The target was small ribosomal subunit protein eS6 from Natrialbaceae.

Target sequence: MASFTVVVGDPESGSTYQLEAEEQDANRFIGKSIGEEVDGGAVGLDGYTLEITGGSDDAGRPLSPDVGGPNLEEVLMKEQQVGYRPNRKGERRRITVRGREVSDAVAQINAAIVAHGSDDVDELLSSDDE

Starting binder sequence: RKLPKFVWFEVNVEKLKDDEPEEKAKKVAKNMLESLLENQLPPPFATKKQALIFFEMLEEEGVDFEVFSSDKTDYLLVRVDFN

Folding the sequences together gives this model.
């Protein structure tokens, strides 16, 4: 029986919410991959649409959009300097990642709101957005 | 203080928009930074300015982080360590 922490971010405000999906709601994520949409009802956000942007397993290995399926793989990636500079040449490092497909090996799913519903997130949830 | 731990998150640079007023981007990046530092929650960047400002603020806080890029796509994999 799957259970996920679902971290939902709102790119318009920068607010982030730590939510849970269990049992039937968690199953809505199984088999989906980074880039795919999930109905916000799975985490109590009726009317919202979410996009899976990433995640991690219970040992903290990140999901990678470059690796298919749900299994671990070592990948070579370029280390970048501080200050966010994509495409800069750097020393390569081997990083263990998990494939982009959500499975019961995943512990945390990172998602972003791509379509807002009519109600505020705070009104739909029992927790504050602080 | 929480236990030392880390978070990984992904940034798809190709999906980030280029145009946003800097003042708005600063407000949004500050919210994202607060969520990361207080609750270890990944930032949901929408624009390149948000990401740039976020990482500048993260460095100013003295937080250890590493950024890795893919040879095949325009995504970044970021690791932030909390101690």

All structures and binding outcomes below were predicted computationally, and none was measured.

## Variant 1

E66D and D71Y in the binder gave predicted binding on par with the starting design, which remained the incumbent (the best design so far). The shorter D66 lost a salt bridge to target R93 while staying near the like-charged E79. Loop residue Y71 exchanged a salt bridge to target R92 for packing against L76, M77, K78 and R92, which may have compensated.

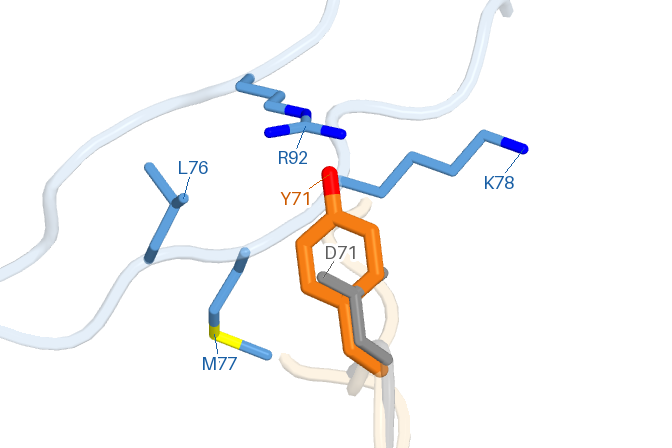
D71Y beside target L76, M77, K78 and R92, with the old side chain gray, the new one orange and target residues blue. Here and below, any dashes link polar atoms that lie close in one sampled model; the text goes by what most predictions agree on, which may be fewer bonds.

## Variant 2

E10Y with V11A appeared to lower predicted affinity, and the pair was discarded. In the binder's first strand, E10 had rested against target G54, whereas the bulkier tyrosine lay against P65. Position 11 made no consistent contact either way. Binder P44 also lost target D10 and P11, so the cost may have been partly indirect.

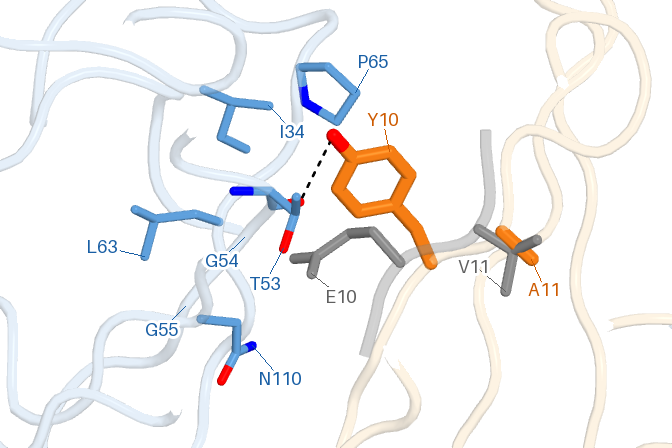
E10Y and V11A, with target residues including G54, L63 and P65.

## Variant 3

The V13F, E66H, F68Y variant was modelled as equivalent to the incumbent and was not retained. In the second strand, H66 hydrogen-bonded to target E79, replacing both the repulsion there and the salt bridge to R93. Y68 preserved the phenylalanine's contacts with target M77, E79, R93 and I95, suggesting room for a hydroxyl. Position 13 stayed off the interface.

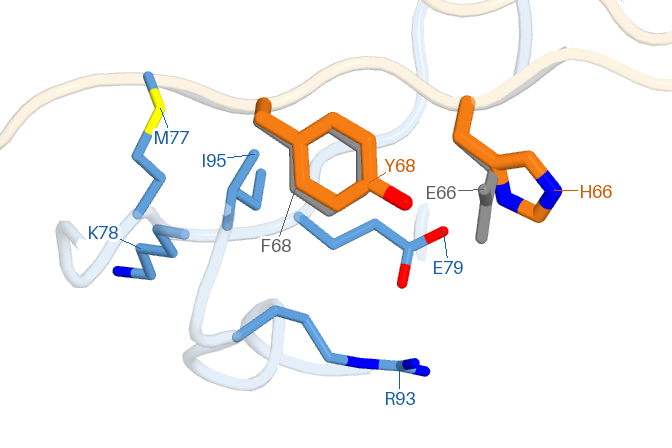
F68Y and E66H, with target M77, K78, E79, R93 and I95.

## Variant 4

With V28I and F65A, the variant and the incumbent were predicted to bind about equally, so the incumbent stood. In the first helix, the larger I28 reached target E12 as well as S13. In the second strand, A65 only grazed target V82, which the phenylalanine had covered. A small gain and a small loss may have cancelled.

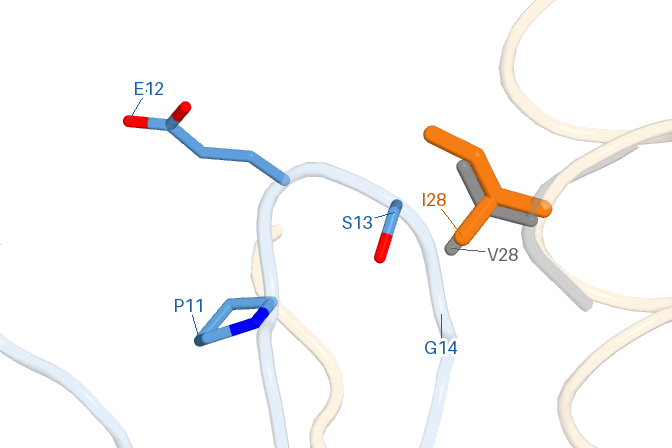
V28I, with target P11, E12, S13 and G14.

## Variant 5

E66K and S69T left the binder likely level with the incumbent, and neither was kept. K66 lay against target E79 without forming a salt bridge, and the bridge to R93 was gone. T69 preserved the backbone pairing with target K78 and the contacts with Q80. It added a hydrogen bond to the K78 backbone, without evident net benefit.

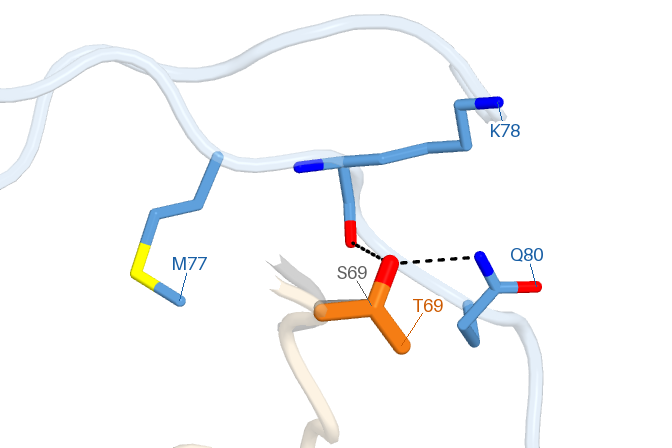
S69T, with target M77, K78 and Q80.

## Variant 6

F6L with P42D reduced expected affinity and was rejected. The first-strand F6 ring had lain on target G60, whose lack of a side chain permits close approach, but leucine did not hold that contact. In the loop, D42 kept target N110 and lost V7, a nonpolar partner ill suited to a carboxylate. Either loss could have been responsible.

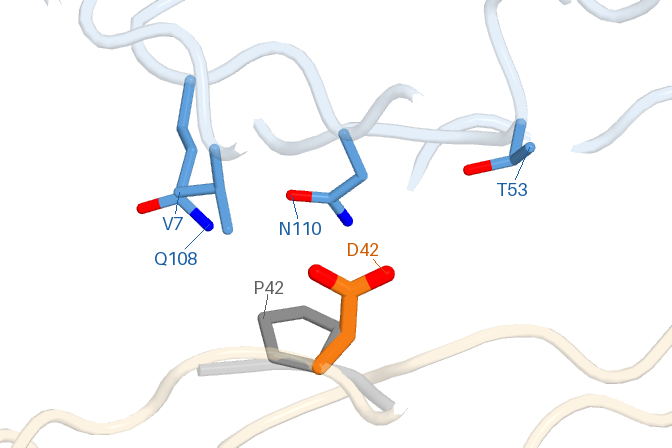
P42D, with target V7, T53, Q108 and N110.

## Variant 7

The variant carrying F65Y and T73I behaved in the model much like the incumbent, which was retained. Y65 still covered target V82, while loop residue I73 traded a hydrogen bond to target D66 for packing against P65 and D66. Binder E59 gained a hydrogen bond to the target G83 backbone. The threonine hydroxyl thus seemed replaceable.

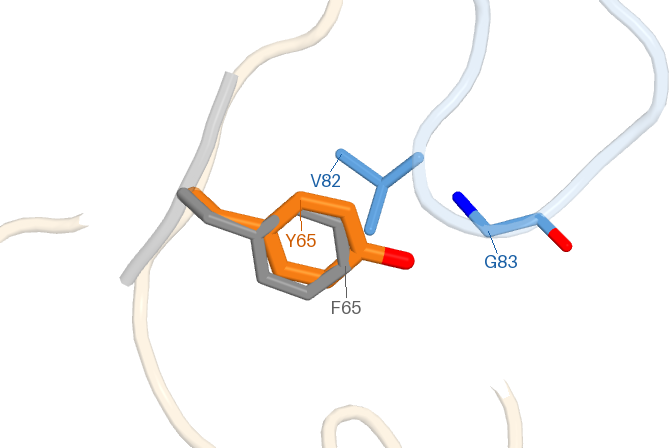
F65Y, with target V82 and G83.

## Variant 8

Comparing F55R, E66M and S69Q with the incumbent, the prediction was similar binding, so none was adopted. R55 reached from the second helix to hydrogen-bond with the target Q81 backbone. M66 gave up both charge interactions and only brushed target E79 and V82. Q69 maintained the contacts with target K78 and Q80, while binder W8 lost I95. These changes apparently balanced.

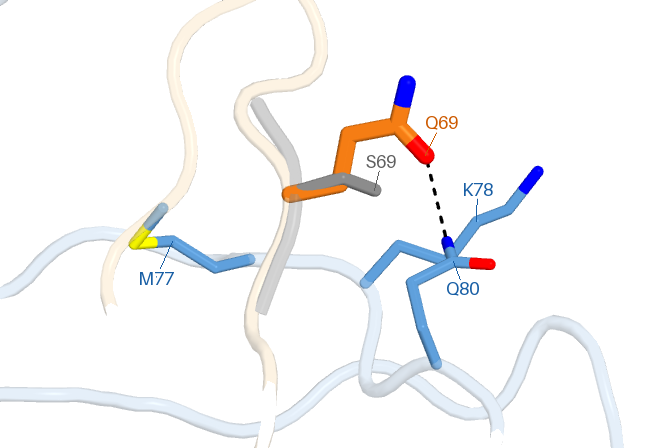
S69Q, with target M77, K78 and Q80.

## Variant 9

S69Y and Y75N yielded a binder probably comparable to the incumbent in the model, and were set aside. Y69 lost the hydrogen bond to target Q80 but kept the backbone pairing with K78, which needs no particular side chain. In the third strand, N75 retained target P65 but lost S64, D66 and M77. New contacts from binder K72 and T73 to target D66 and P65, respectively, may have compensated.

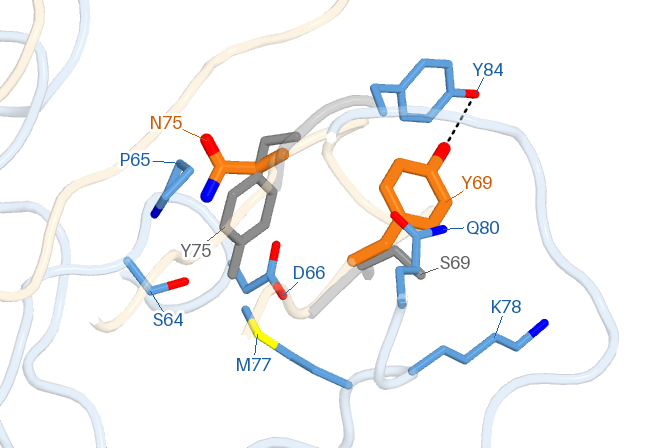
S69Y and Y75N, with target residues including S64, P65, D66, K78 and Q80.

## Variant 10

F6K with L77F seemed to weaken predicted binding, leaving the incumbent in place. Lysine, like leucine earlier, failed to keep the contact with target G60. In the third strand, F77 still touched target M77 but met S64 and P65 instead of P62. The ring may have fitted the leucine's site poorly, although the change at position 6 confounded this reading.

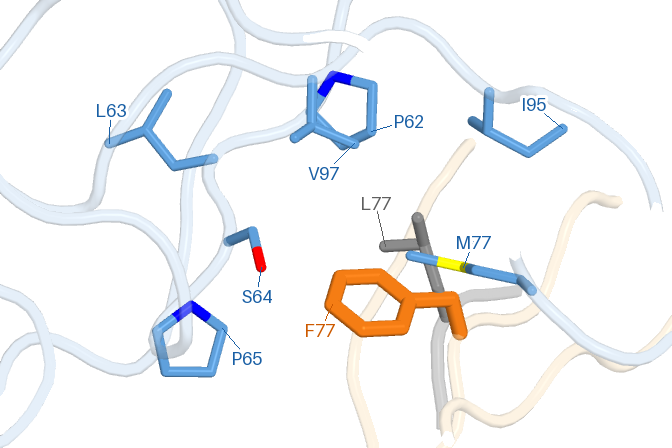
L77F, with target residues including P62, S64, P65 and M77.

## Variant 11

The L52Q, E66D variant was computed to match the incumbent and was not carried forward. Position 52, in the second helix, had no persistent contact before or after. Binder D66 remained near target E79 but formed a salt bridge with R85 instead of R93, plausibly an even exchange.

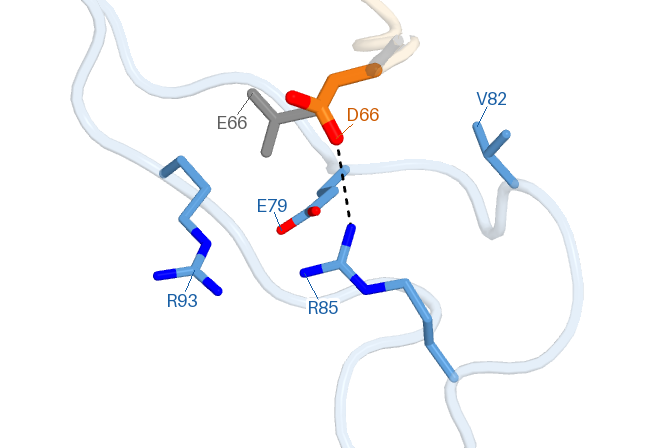
E66D, with target E79, V82, R85 and R93.

## Variant 12

With L52F and F65I, predicted binding was about the same, and the incumbent was kept. F52 did not engage the target, and I65 took over the phenylalanine's contact with target V82. Together with the alanine and tyrosine variants, this suggested that position 65 tolerated a wide range of sizes.

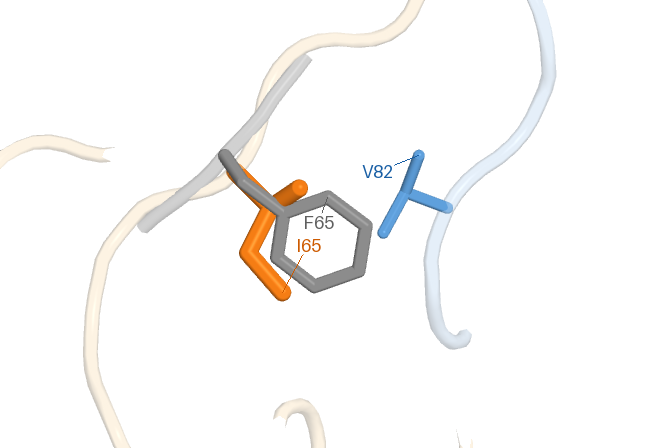
F65I, with target V82.

## Variant 13

L16K, F55H and L77N made for a likely poorer binder in the model and were discarded. K16 stayed off the interface, and H55 gained a contact with target V82. The polar N77 only skimmed target P62, L63 and M77, where leucine had sat against P62 and M77. Lost hydrophobic packing was a plausible cause, though binder K15 also lost its salt bridge to target E51.

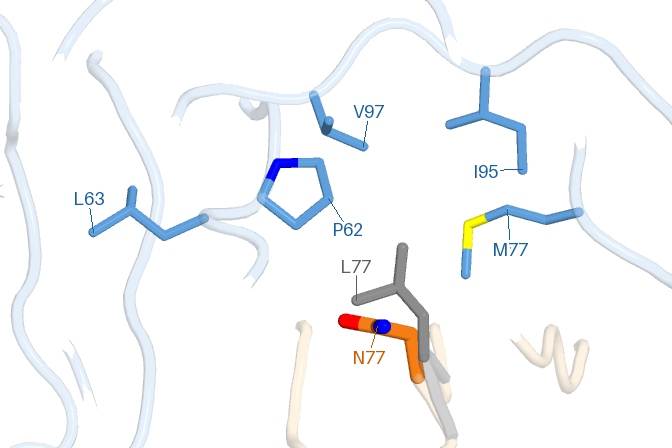
L77N, with target P62, L63, M77, I95 and V97.

## Variant 14

V28I, M32F and A51L appeared to raise predicted affinity, and this variant became the incumbent. I28 again added target E12 to S13, while F32, a helical turn away, added P11 to G14. Aromatic rings pack well against proline, so fuller coverage of this target turn may have helped. L51 made no lasting contact. Elsewhere, binder Q50 hydrogen-bonded to the target P11 backbone, and binder P44 moved from target D10 and P11 to A112.

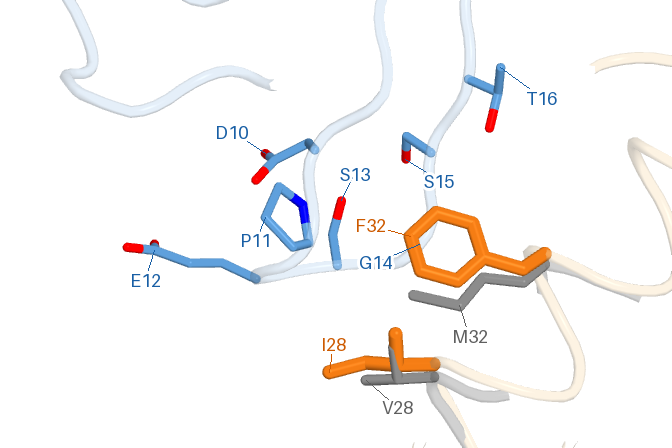
V28I and M32F, with target residues D10 through T16.

## Variant 15

The D18E, F32M variant was modelled as a weaker binder than the new incumbent and was rejected. Loop position 18 was out of contact in both forms. Restored M32 touched target G14 but not P11, and the contacts of binder I28, P44 and Q50 with target E12, A112 and P11, respectively, disappeared. This supported a contribution from F32, although D18E was not tested separately.

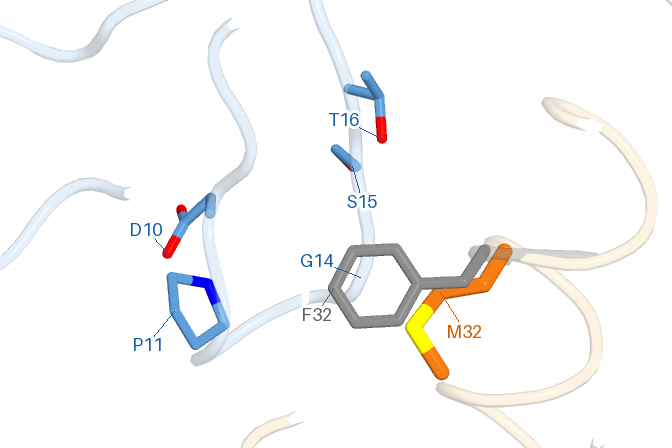
F32M, with target D10, P11, G14, S15 and T16.

## Variant 16

With E10N and A46N, the variant was predicted to bind tighter and replaced the incumbent. In the preceding design, E10 had both touched target G54 and hydrogen-bonded to the L63 backbone; N10 kept only the hydrogen bond. A neutral amide may have suited that backbone site better than a carboxylate. Loop residue N46 touched target P11, as alanine had. Some hydrogen bonds were lost elsewhere, and the contacts did not clearly explain the gain.

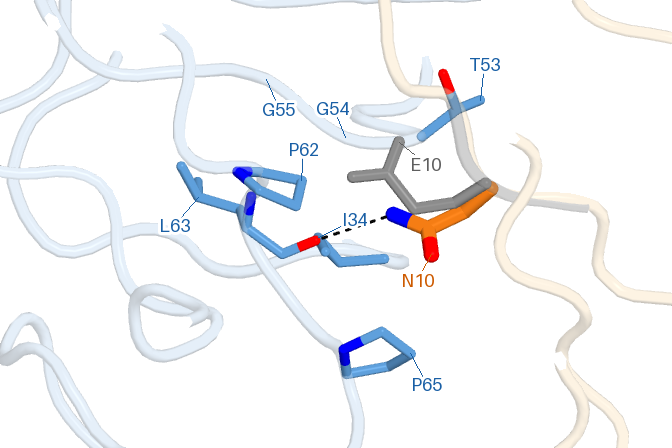
E10N, with target residues including G54, P62, L63 and P65.

## Variant 17

N10V and P42L produced a likely much poorer binder in the model, and neither was kept. V10 lay against target P62 and P65, but its side chain could not hydrogen-bond to L63. L42 left target V7 for G55, Q108 and N110, making backbone hydrogen bonds to the latter two. The binder shifted on the target, with F6 losing target G60 and I28 losing P11 and E12. The new loop contacts thus seemed to come at the expense of the wider fit.

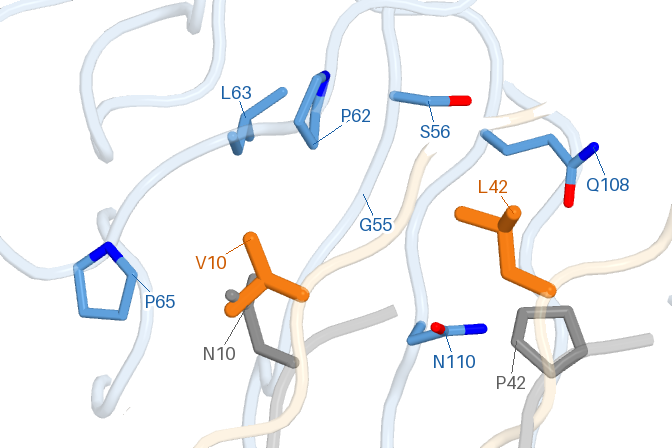
P42L and N10V, with target residues including G55, L63, P65, Q108 and N110.

## Variant 18

F32H, L41V and N46L sharply lowered expected affinity, so the incumbent stood. The more polar H32 lost target P11 and G14 and only grazed T16. The shorter V41 kept target V7 but no longer reached T16 or Q18, and L46 left P11. Binder I28 also lost target P11, E12 and S13. The combination apparently released the target turn, but no single substitution could be blamed.

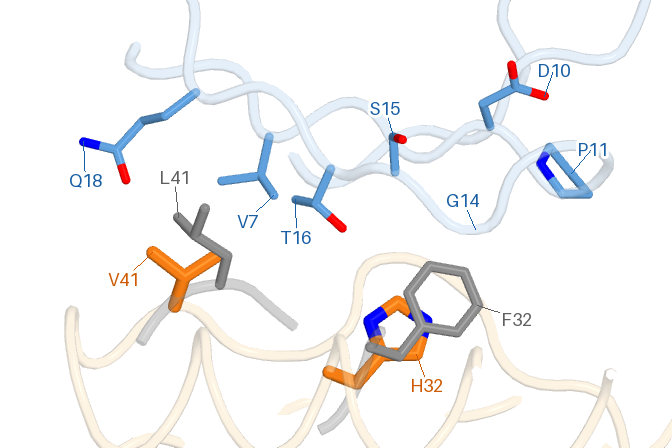
L41V and F32H, with target residues including V7, P11, G14, T16 and Q18.

## Variant 19

The P44A, E66R variant was modelled as an improved binder and became the incumbent. Loop residue A44 preserved the proline's contacts with target G9 and A112. R66 reversed the glutamate's charge pattern, forming a salt bridge with target E79 while lying near the like-charged R93. That bridge, which lysine had not formed, may have helped, as may a less constrained loop; the two effects were not separated.

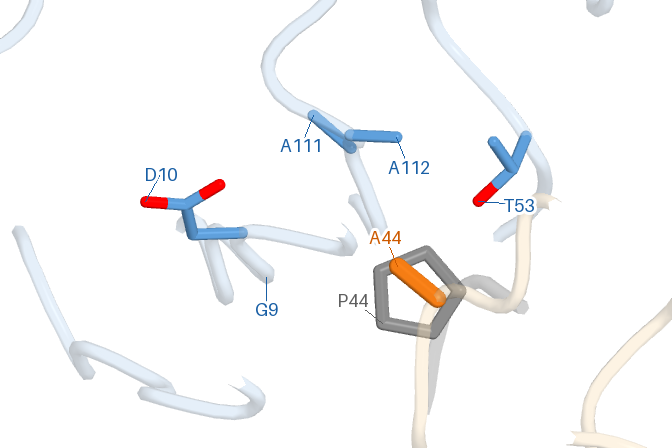
P44A, with target G9, D10, T53, A111 and A112.

## Final design

Variant 19 was the best design overall, with a confidently modelled interface and predicted binding far better than at the start. It carried E10N, V28I, M32F, P44A, A46N, A51L and E66R.

Final binder sequence: RKLPKFVWFNVNVEKLKDDEPEEKAKKIAKNFLESLLENQLPPAFNTKKQLLIFFEMLEEEGVDFRVFSSDKTDYLLVRVDFN

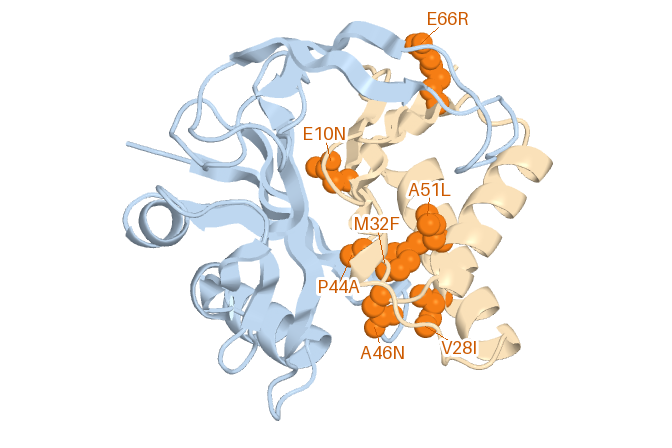
The final complex, with the target pale blue, the binder pale orange and side chains differing from the start as orange spheres.

Because substitutions were always combined, preferences at individual positions remained inferences. The predictions favored covering the target's P11–G14 turn with binder I28 and an aromatic F32, supported by hydrogen bonds from binder N31, N46 and Q50. Alongside, they favored a full-length leucine at 41 against target V7, T16 and Q18, proline at 42 against V7 and N110, and a compact residue at 44 against G9 and A112.

Around target G60–P65, M77 and I95, the predictions favored retaining the binder's hydrophobic F6, W8 and L77, with an aromatic residue at 68 and a small, neutral hydrogen-bonding residue at 10 facing the L63 backbone. Backbone pairing of binder 67 and 69 with target Q80 and K78 also carried the final interface, although W8 and V67 were never varied. Binder positions 65, 66, 69, 71, 73 and 75 appeared permissive, with arginine at 66 a possible advantage opposite target E79.

The predictions argued against variants that removed the ring at 6, put tyrosine or valine at 10, replaced P42, or put phenylalanine or asparagine at 77. They likewise disfavored combinations that replaced F32 with methionine or histidine or shortened L41, which loosened the modelled hold on the target's P11–G14 turn.